Reading a minibinder's interface with a bacterial PDZ protein

The target, a bacterial PDZ domain-containing protein: MQILIYKTDLSVDRAPGWLAPTAPVRLRLEADGSVGAYADRPAGLFGLRPGGPVRIGALTGQARDLLAPALETGAALRVRVVELVPTQLAPDGRARIAVSVWGDPDRLRRLSPLLETLPPSEAEK

The starting design, an 87-residue minibinder: DESEEAIRAKSLKIIKFLIENHLDGLEDIARKSKNPELVRAARQIIRSVRKIVAKNPNDYEALKPLLKFLSSKFQEALEQFLEEQQQ

Here is the predicted structure of the unmutated complex.
């Protein structure tokens, strides 16, 4: 795994109180062409309310354009929250969520010519 | 159905996005690292890359190999920085 996008902001839908830095995020190519970002809500007390995926926002712009072809073919990505300003702490009341995106450059180069600009992994040797 | 020019223009925007993203990462490392050799190396790379981008802002043939170089140097710097953080 190598870093593909060091840090990029989401267009935020919601920043739940249980969301924290390092939290895993799943990306999905949506029917409207956007790349939705999902985090897993933890199960409630003693499992009384099941957890599950919550859409926290979307990738836009060049980040979306880079990753959408890889997602279309089912490429594995590792996405983590790296910066988080919850709504109650944001000066303008607008939460900020930024993520990092990691992937296997050897697999991704076969799926997206734009990723050909990344160095090969050490494991390829 | 896109033309070769349209594909190059779209690719150029993504390459520039990635260059700036890696530069932002190197700036974060230079600001946060306690290793003076890593800080100096990151700042030297930032200066060199920004000079080339300023000289060649829309030159796909110059910026594509620049991104390959920058990505390699960024992976090295990031690994050193992450090792520092685990001490």
């Amino acid at each position: 795994m190598q870093i593909l996008i060091y840090k990029t902001d989401l267009s935020v839908d919601r920043a739940p109180g249980w969301l924290a830095p390092t939290a895993p995020v799943r990306l999905r190519l949506e029917a409207d062409g956007s790349v939705g970002a999902y985090a897993d809500r933890p199960a409630g007390l003693f499992g009384l309310r099941p957890g599950g995926p919550v859409r926290i926002g979307a990738l836009t712009g060049q980040a979306r354009d880079l990753l959408a072809p890889a997602l279309e073919t089912g490429a594995a990505l590792r996405v983590r929250v790296v910066e988080l300003v919850p709504t109650q702490l944001a000066p303008d009341g607008r939460a900020r969520i930024a993520v990092s995106v990691w992937g296997d450059p050897d697999r991704l180069r076969r799926l997206s010519p734009l990723l050909e600009t990344l160095p090969p992994s050490e494991a390829e040797k | 159905d896109e033309s070769e020019e349209a594909i190059r223009a779209k690719s150029l925007k993504i390459i520039k996005f990635l260059i700036e993203n890696h530069l932002d990462g190197l700036e974060d490392i230079a600001r946060k690292s306690k290793n003076p050799e890593l800080v100096r190396a990151a700042r030297q790379i930032i200066r060199s890359v920004r000079k080339i981008v300023a000289k060649n802002p829309n030159d796909y043939e110059a910026l594509k190999p620049l991104l390959k170089f920058l990505s390699s140097k960024f992976q090295e710097a990031l690994e050193q920085f992450l090792e520092e953080q685990q001490q």

The site takes in the target's early strand and loop from Q2 to K7, a helical patch from Q62 to L66, nearby W102, and a stretch toward the C-terminus around L114 to P119. The binder meets it with its first and third helices. Every structure here is a model, and every shift in binding is predicted rather than measured. Each mutant is built on the current lead and compared with it.

Grafting F74P onto the starting design is predicted to loosen its grip on the target sharply. The binder's F74, in helix 3, rests against the target's I3 and Y6, while proline keeps no lasting contact. The binder moves, and its L78 leaves the target's I3 and W102. Losing the aromatic ring and straining the helix with proline could both contribute.

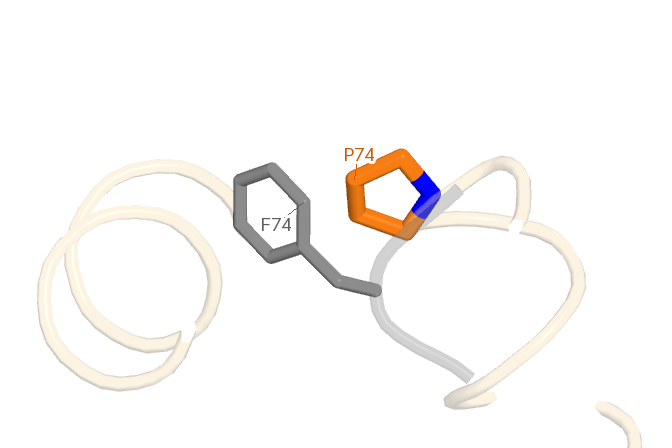
F74P, with the old binder laid onto the new pose and the old side chain gray, the new one orange and no target residue (blue in these close-ups) near enough to draw. These views use one predicted model apiece and draw its polar contacts as dashes; the text counts only contacts that most of the models share.

The next change is K13P, in helix 1, and the predicted outcome is about the same binding. Lysine and proline alike only graze the target's Q62. Proline usually disturbs a helix, but the model tolerates it here. The starting design remains the lead.

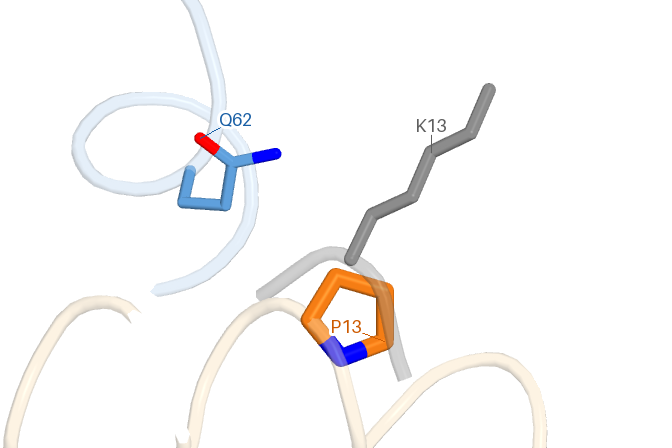
K13P beside the target's Q62.

Against the current lead, F17R is predicted to make a far poorer binder. The binder's F17, in helix 1, lies against the target's I5, Q62 and A63. With arginine, the model finds no reliable placement for the binder. A charged side chain probably cannot replace a ring on this largely nonpolar patch.

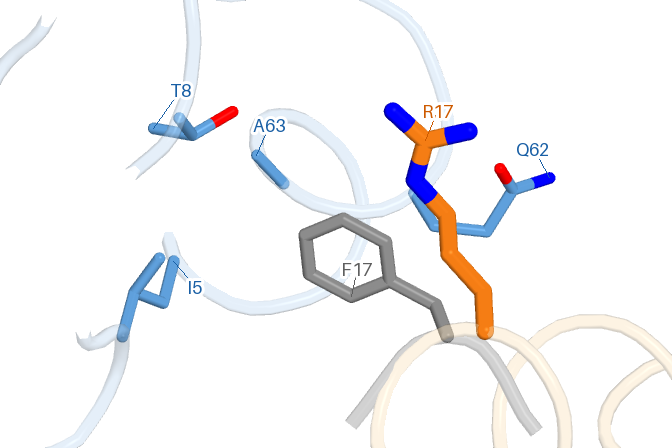
F17R laid onto the earlier design's pose, with the target's I5, T8, Q62 and A63.

In this binder, D1H boosts predicted binding, and the mutant becomes the current lead. Neither residue holds a contact with the target from the binder's N-terminal loop, so the contacts offer no direct explanation. The interface does rearrange: the binder's K10, K13 and I14 pick up the target's L114, Q62 and T117, respectively, while K64, L67 and K68 in helix 3 let go of T117.

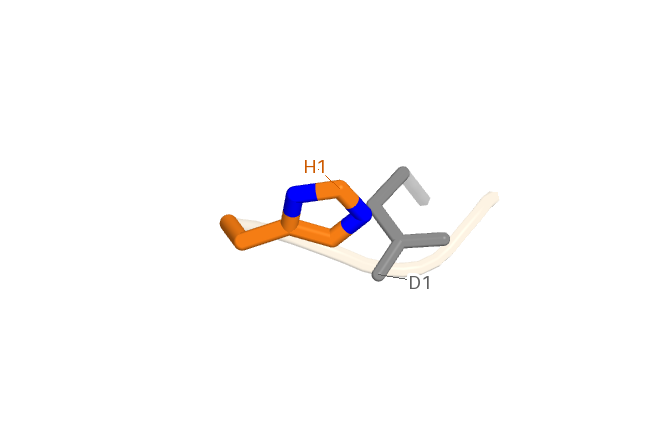
D1H, with the old binder laid onto the new pose and no target residue near enough to draw.

With N21W, predicted binding goes down steeply. The binder's N21, in helix 1, hydrogen bonds to the target's backbone at Y6 and K7 and sits against I5 and Y6. The tryptophan mutant cannot be placed with confidence. Asparagine's small amide suits exposed backbone, and a bulky indole likely cannot make the same bonds in the same space.

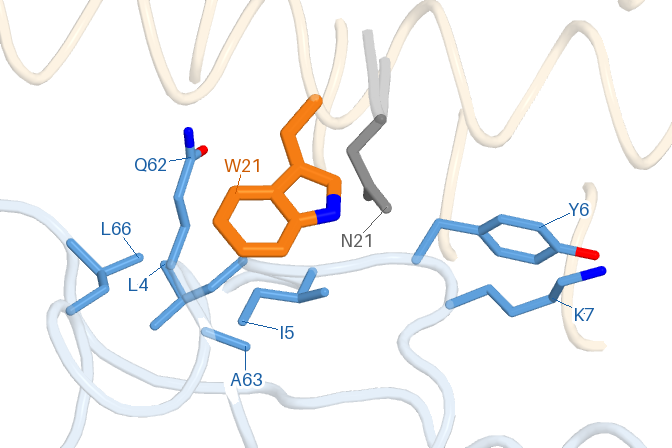
N21W with the target's L4 to K7, Q62, A63 and L66.

For I14V, the predicted effect on binding is unfavorable. In helix 1, the binder's I14 nestles among the target's Q62, D65, L66, L114 and T117. Valine, one carbon smaller, no longer reaches D65, and the binder's L18 loses the target's T117 and L118. It seems to underfill the space.

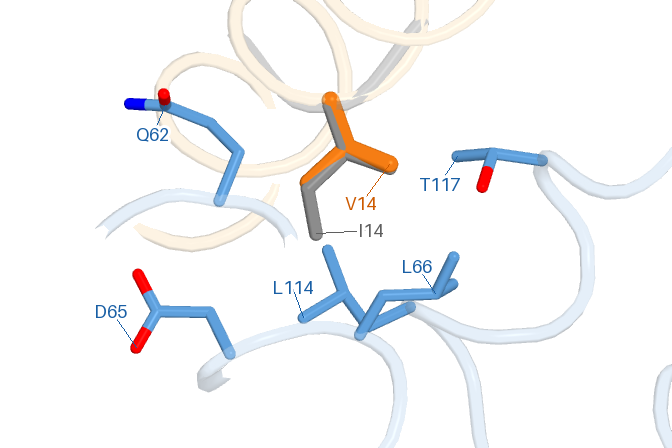
I14V among the target's Q62, D65, L66, L114 and T117.

Putting S71I into the current lead greatly loosens its predicted grip. The binder's S71, in helix 3, lies against the target's P119. Isoleucine gives that up and merely brushes Q2. The binder repositions, losing the helix 1 contacts that arrived with D1H. A branched, nonpolar side chain may be an awkward fit here.

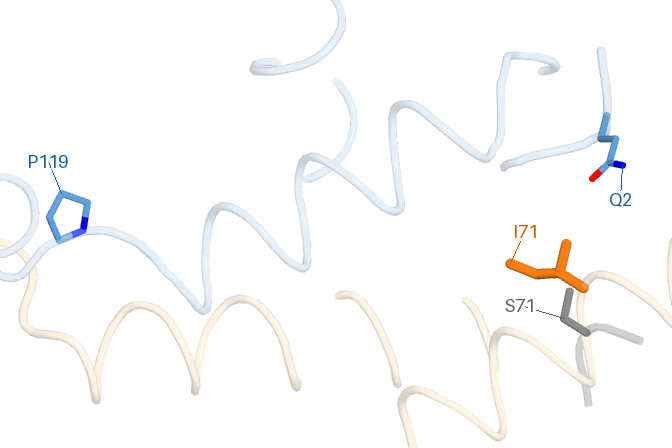
S71I with the target's Q2 and P119.

The same position is changed again, to give S71N, and the predicted outcome is an improvement. Asparagine keeps the contact with the target's P119 and adds a hydrogen bond to Q2, with no other contacts changing. Its amide apparently reaches a partner that serine does not. The current lead now carries D1H and S71N.

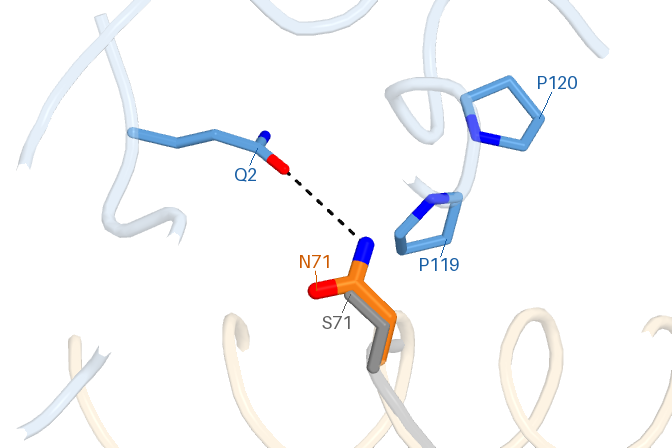
S71N with the target's Q2, P119 and P120.

Compared with that lead, Y60T is expected to make a poorer binder. The binder's Y60, in helix 3, only skims the target's T117, and threonine has no persistent contact. The new bond from the binder's N71 to the target's Q2 disappears too, so the cost may be indirect.

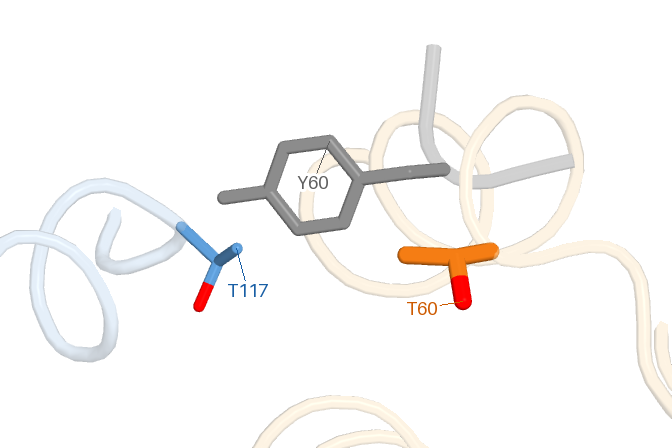
Y60T near the target's T117.

In this design, I14N reduces predicted binding. Asparagine hydrogen bonds to the target's Q62 and the backbone of L114 and still touches L66, but it drops isoleucine's contacts with D65 and T117. The new polar bonds apparently do not repay the loss of a snug nonpolar fit.

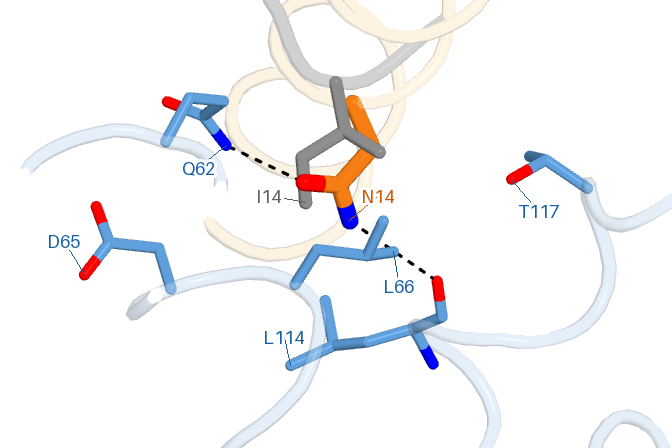
I14N among the target's Q62, D65, L66, L114 and T117.

What happens with F17G is that predicted binding falls a long way. Glycine leaves no side chain to cover the target's I5, Q62 and A63, and no dependable pose emerges. Since glycine adds no charge, the missing ring may be a problem in itself, though glycine also makes a helix floppier.

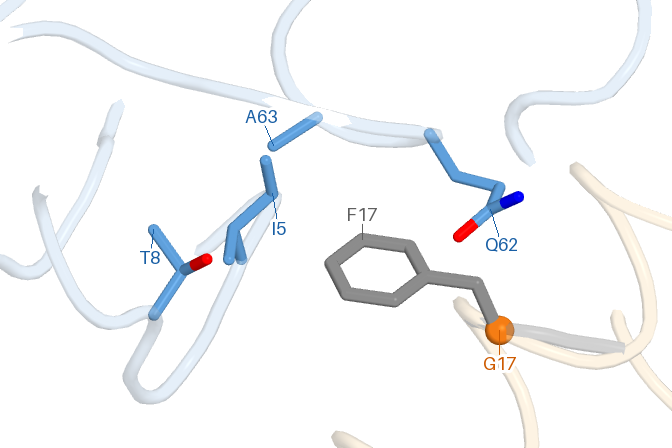
F17G laid onto the earlier design's pose, with the target's I5, T8, Q62 and A63.

K64I comes out as unfavorable for predicted binding. The binder's K64, in helix 3, sits near the target's R109, another positive charge. Isoleucine removes that pairing but makes only glancing contact with L114 and T117. Meanwhile the binder's I14, L18 and K68 lose the target's T117, L118 and P120, respectively, which may outweigh any relief from repulsion.

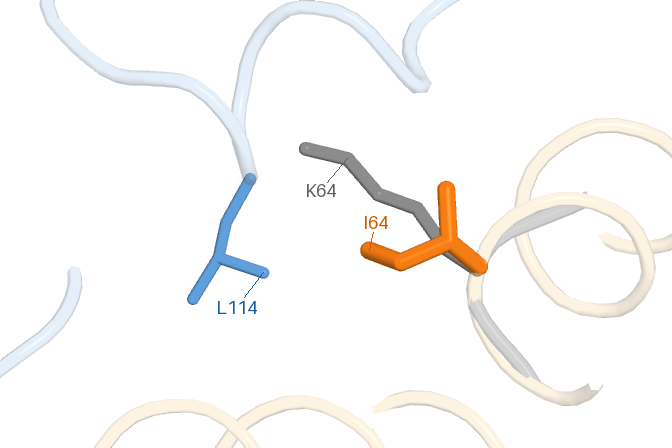
K64I near the target's L114, with the old binder laid onto the new pose.

Adding I14F to the current lead is predicted to weaken its grip severely. Phenylalanine still touches the target's D65, L66, L114 and T117 but loses Q62, and the binder's L18 parts from the target's L118. With valine and asparagine also falling short, this spot seems to select for isoleucine's size and shape as well as its nonpolar character.

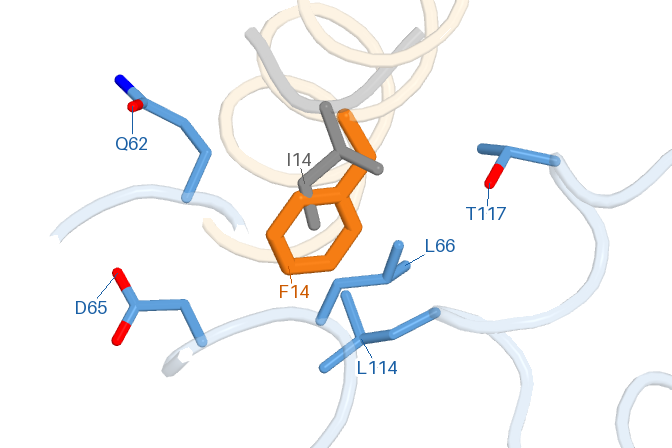
I14F among the target's Q62, D65, L66, L114 and T117.

Another change is K13I, and the predicted outcome is a decline. Isoleucine rests against the target's Q62 just as lysine does in this lead. Nearby, the binder's K10, I14 and L18 lose the target's L114, D65 and L118, respectively. The Q62 contact does not explain why isoleucine costs something when proline, on the starting design, does not.

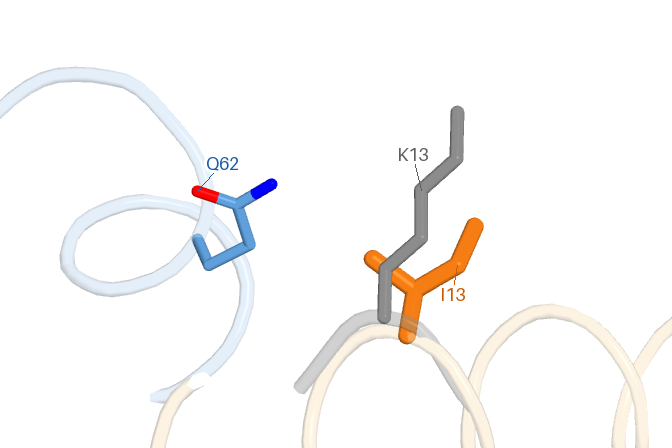
K13I beside the target's Q62.

Against the current lead, N71R is predicted to leave a much poorer binder. Arginine abandons the target's Q2 and P119, reaching instead to the backbone of L4 and lying along T117 and L118. Helix 3 regains T117, and the binder's K64 forms a salt bridge with the target's E116, but helix 1 loses contacts, as it does with S71I. Position 71 seems to suit a compact polar side chain.

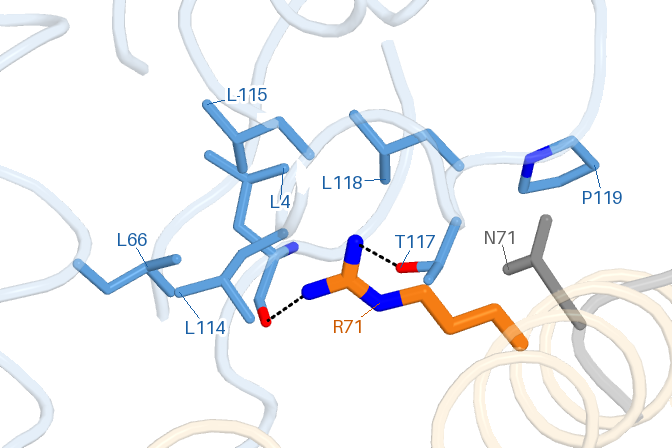
N71R with the target's L4, L66, L114, L115 and T117 to P119.

In this binder, F17E sharply reduces predicted binding. The ring's contacts with the target's I5, Q62 and A63 give way to a complex that cannot be modelled reliably. A positive charge, a negative charge and no side chain at all share that fate, which points to the loss of phenylalanine's broad nonpolar face as the common cause.

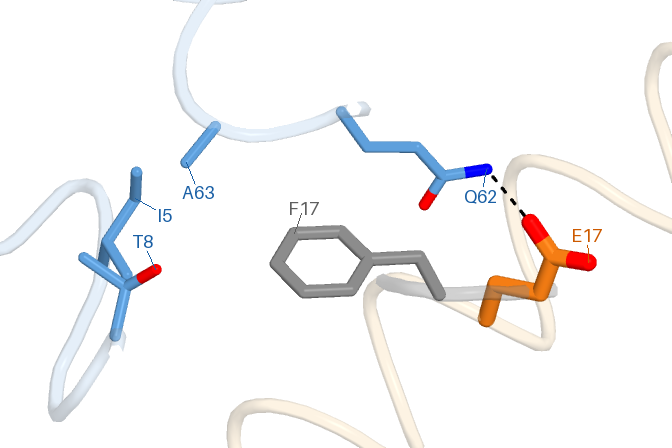
F17E laid onto the earlier design's pose, with the target's I5, T8, Q62 and A63.

With Y60F, predicted binding goes down. Removing the hydroxyl ends the faint contact with the target's T117. Helix 1 also trades partners: the binder's S11 and I15 meet the target's L114, while K10, I14 and L18 lose L114, T117 and L118, respectively. How so small a change would cause this is unclear.

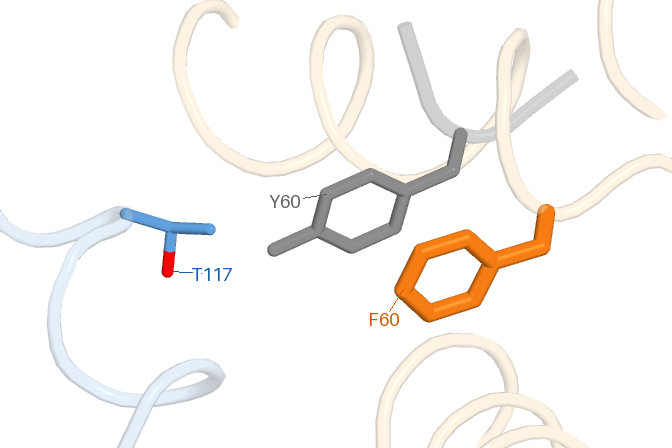
Y60F near the target's T117.

The predicted effect of L78F on binding is unfavorable. The binder's L78, in helix 3, touches the target's I3, and phenylalanine extends that to Y6 and W102. Yet helix 1 suffers the same losses as with Y60F. The larger ring may gain its local contacts at the expense of the fit elsewhere.

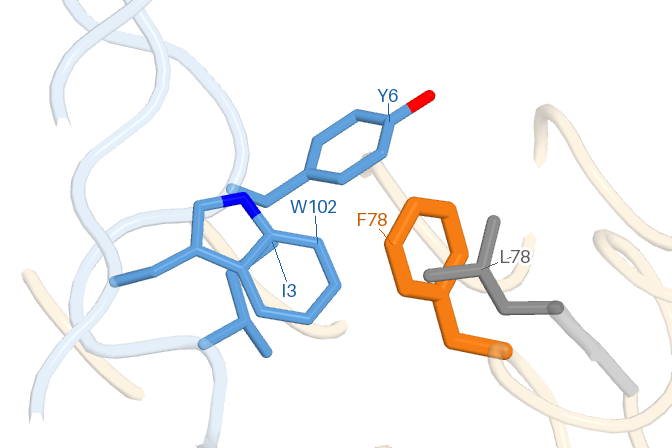
L78F with the target's I3, Y6 and W102.

Grafting Y60A onto the current lead leaves its predicted grip about unchanged, and the change is not carried forward. Alanine has no regular contact with the target, while the binder's I15 and K68 pick up the target's T117 and A123. Tyrosine's ring and hydroxyl thus look dispensable, and the contacts at position 60 do not explain why threonine and phenylalanine fare worse.

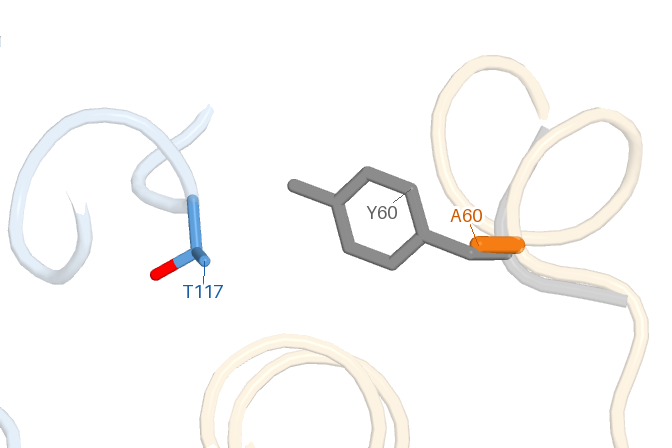
Y60A near the target's T117.

The best design overall carries D1H and S71N. It has a confidently modelled interface and is predicted to bind better than the start.

Its sequence: HESEEAIRAKSLKIIKFLIENHLDGLEDIARKSKNPELVRAARQIIRSVRKIVAKNPNDYEALKPLLKFLNSKFQEALEQFLEEQQQ

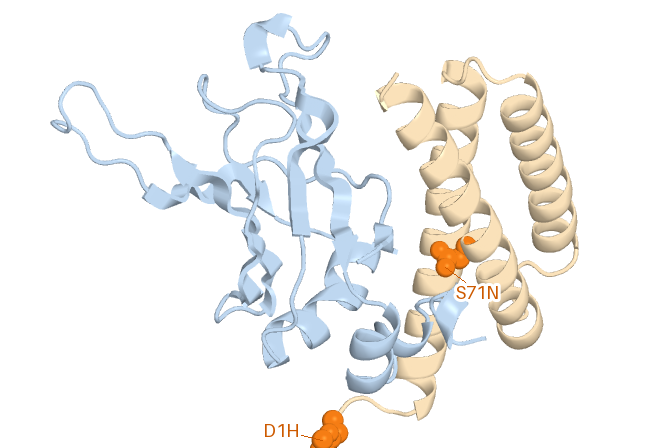
The whole final complex, with the target pale blue, the binder pale orange and the side chains that differ from the start as orange spheres.

The predictions favor a binder whose first helix offers phenylalanine at 17 to the target's I5, Q62 and A63, isoleucine at 14 to the space around L66 and L114, and a small amide at 21 to the backbone of Y6 and K7. The binder's L18 against the target's L66, and D28 against Y6 and K7, also contribute contacts, though neither is tested.

On the third helix, they favor asparagine at 71, bridging the target's Q2 and P119, with F74 and L78 kept against I3. Histidine is preferred to aspartate at the binder's first position, for reasons the contacts leave open. The changes to avoid are charge or glycine at 17, a smaller, polar or aromatic residue at 14, extra bulk at 21, 71 or 78, and proline at 74. Swaps at the margins, at 13, 60 and 64, bring no predicted gain. Throughout, a new local contact is best judged alongside how well helix 1 stays seated against the target's L114 to L118.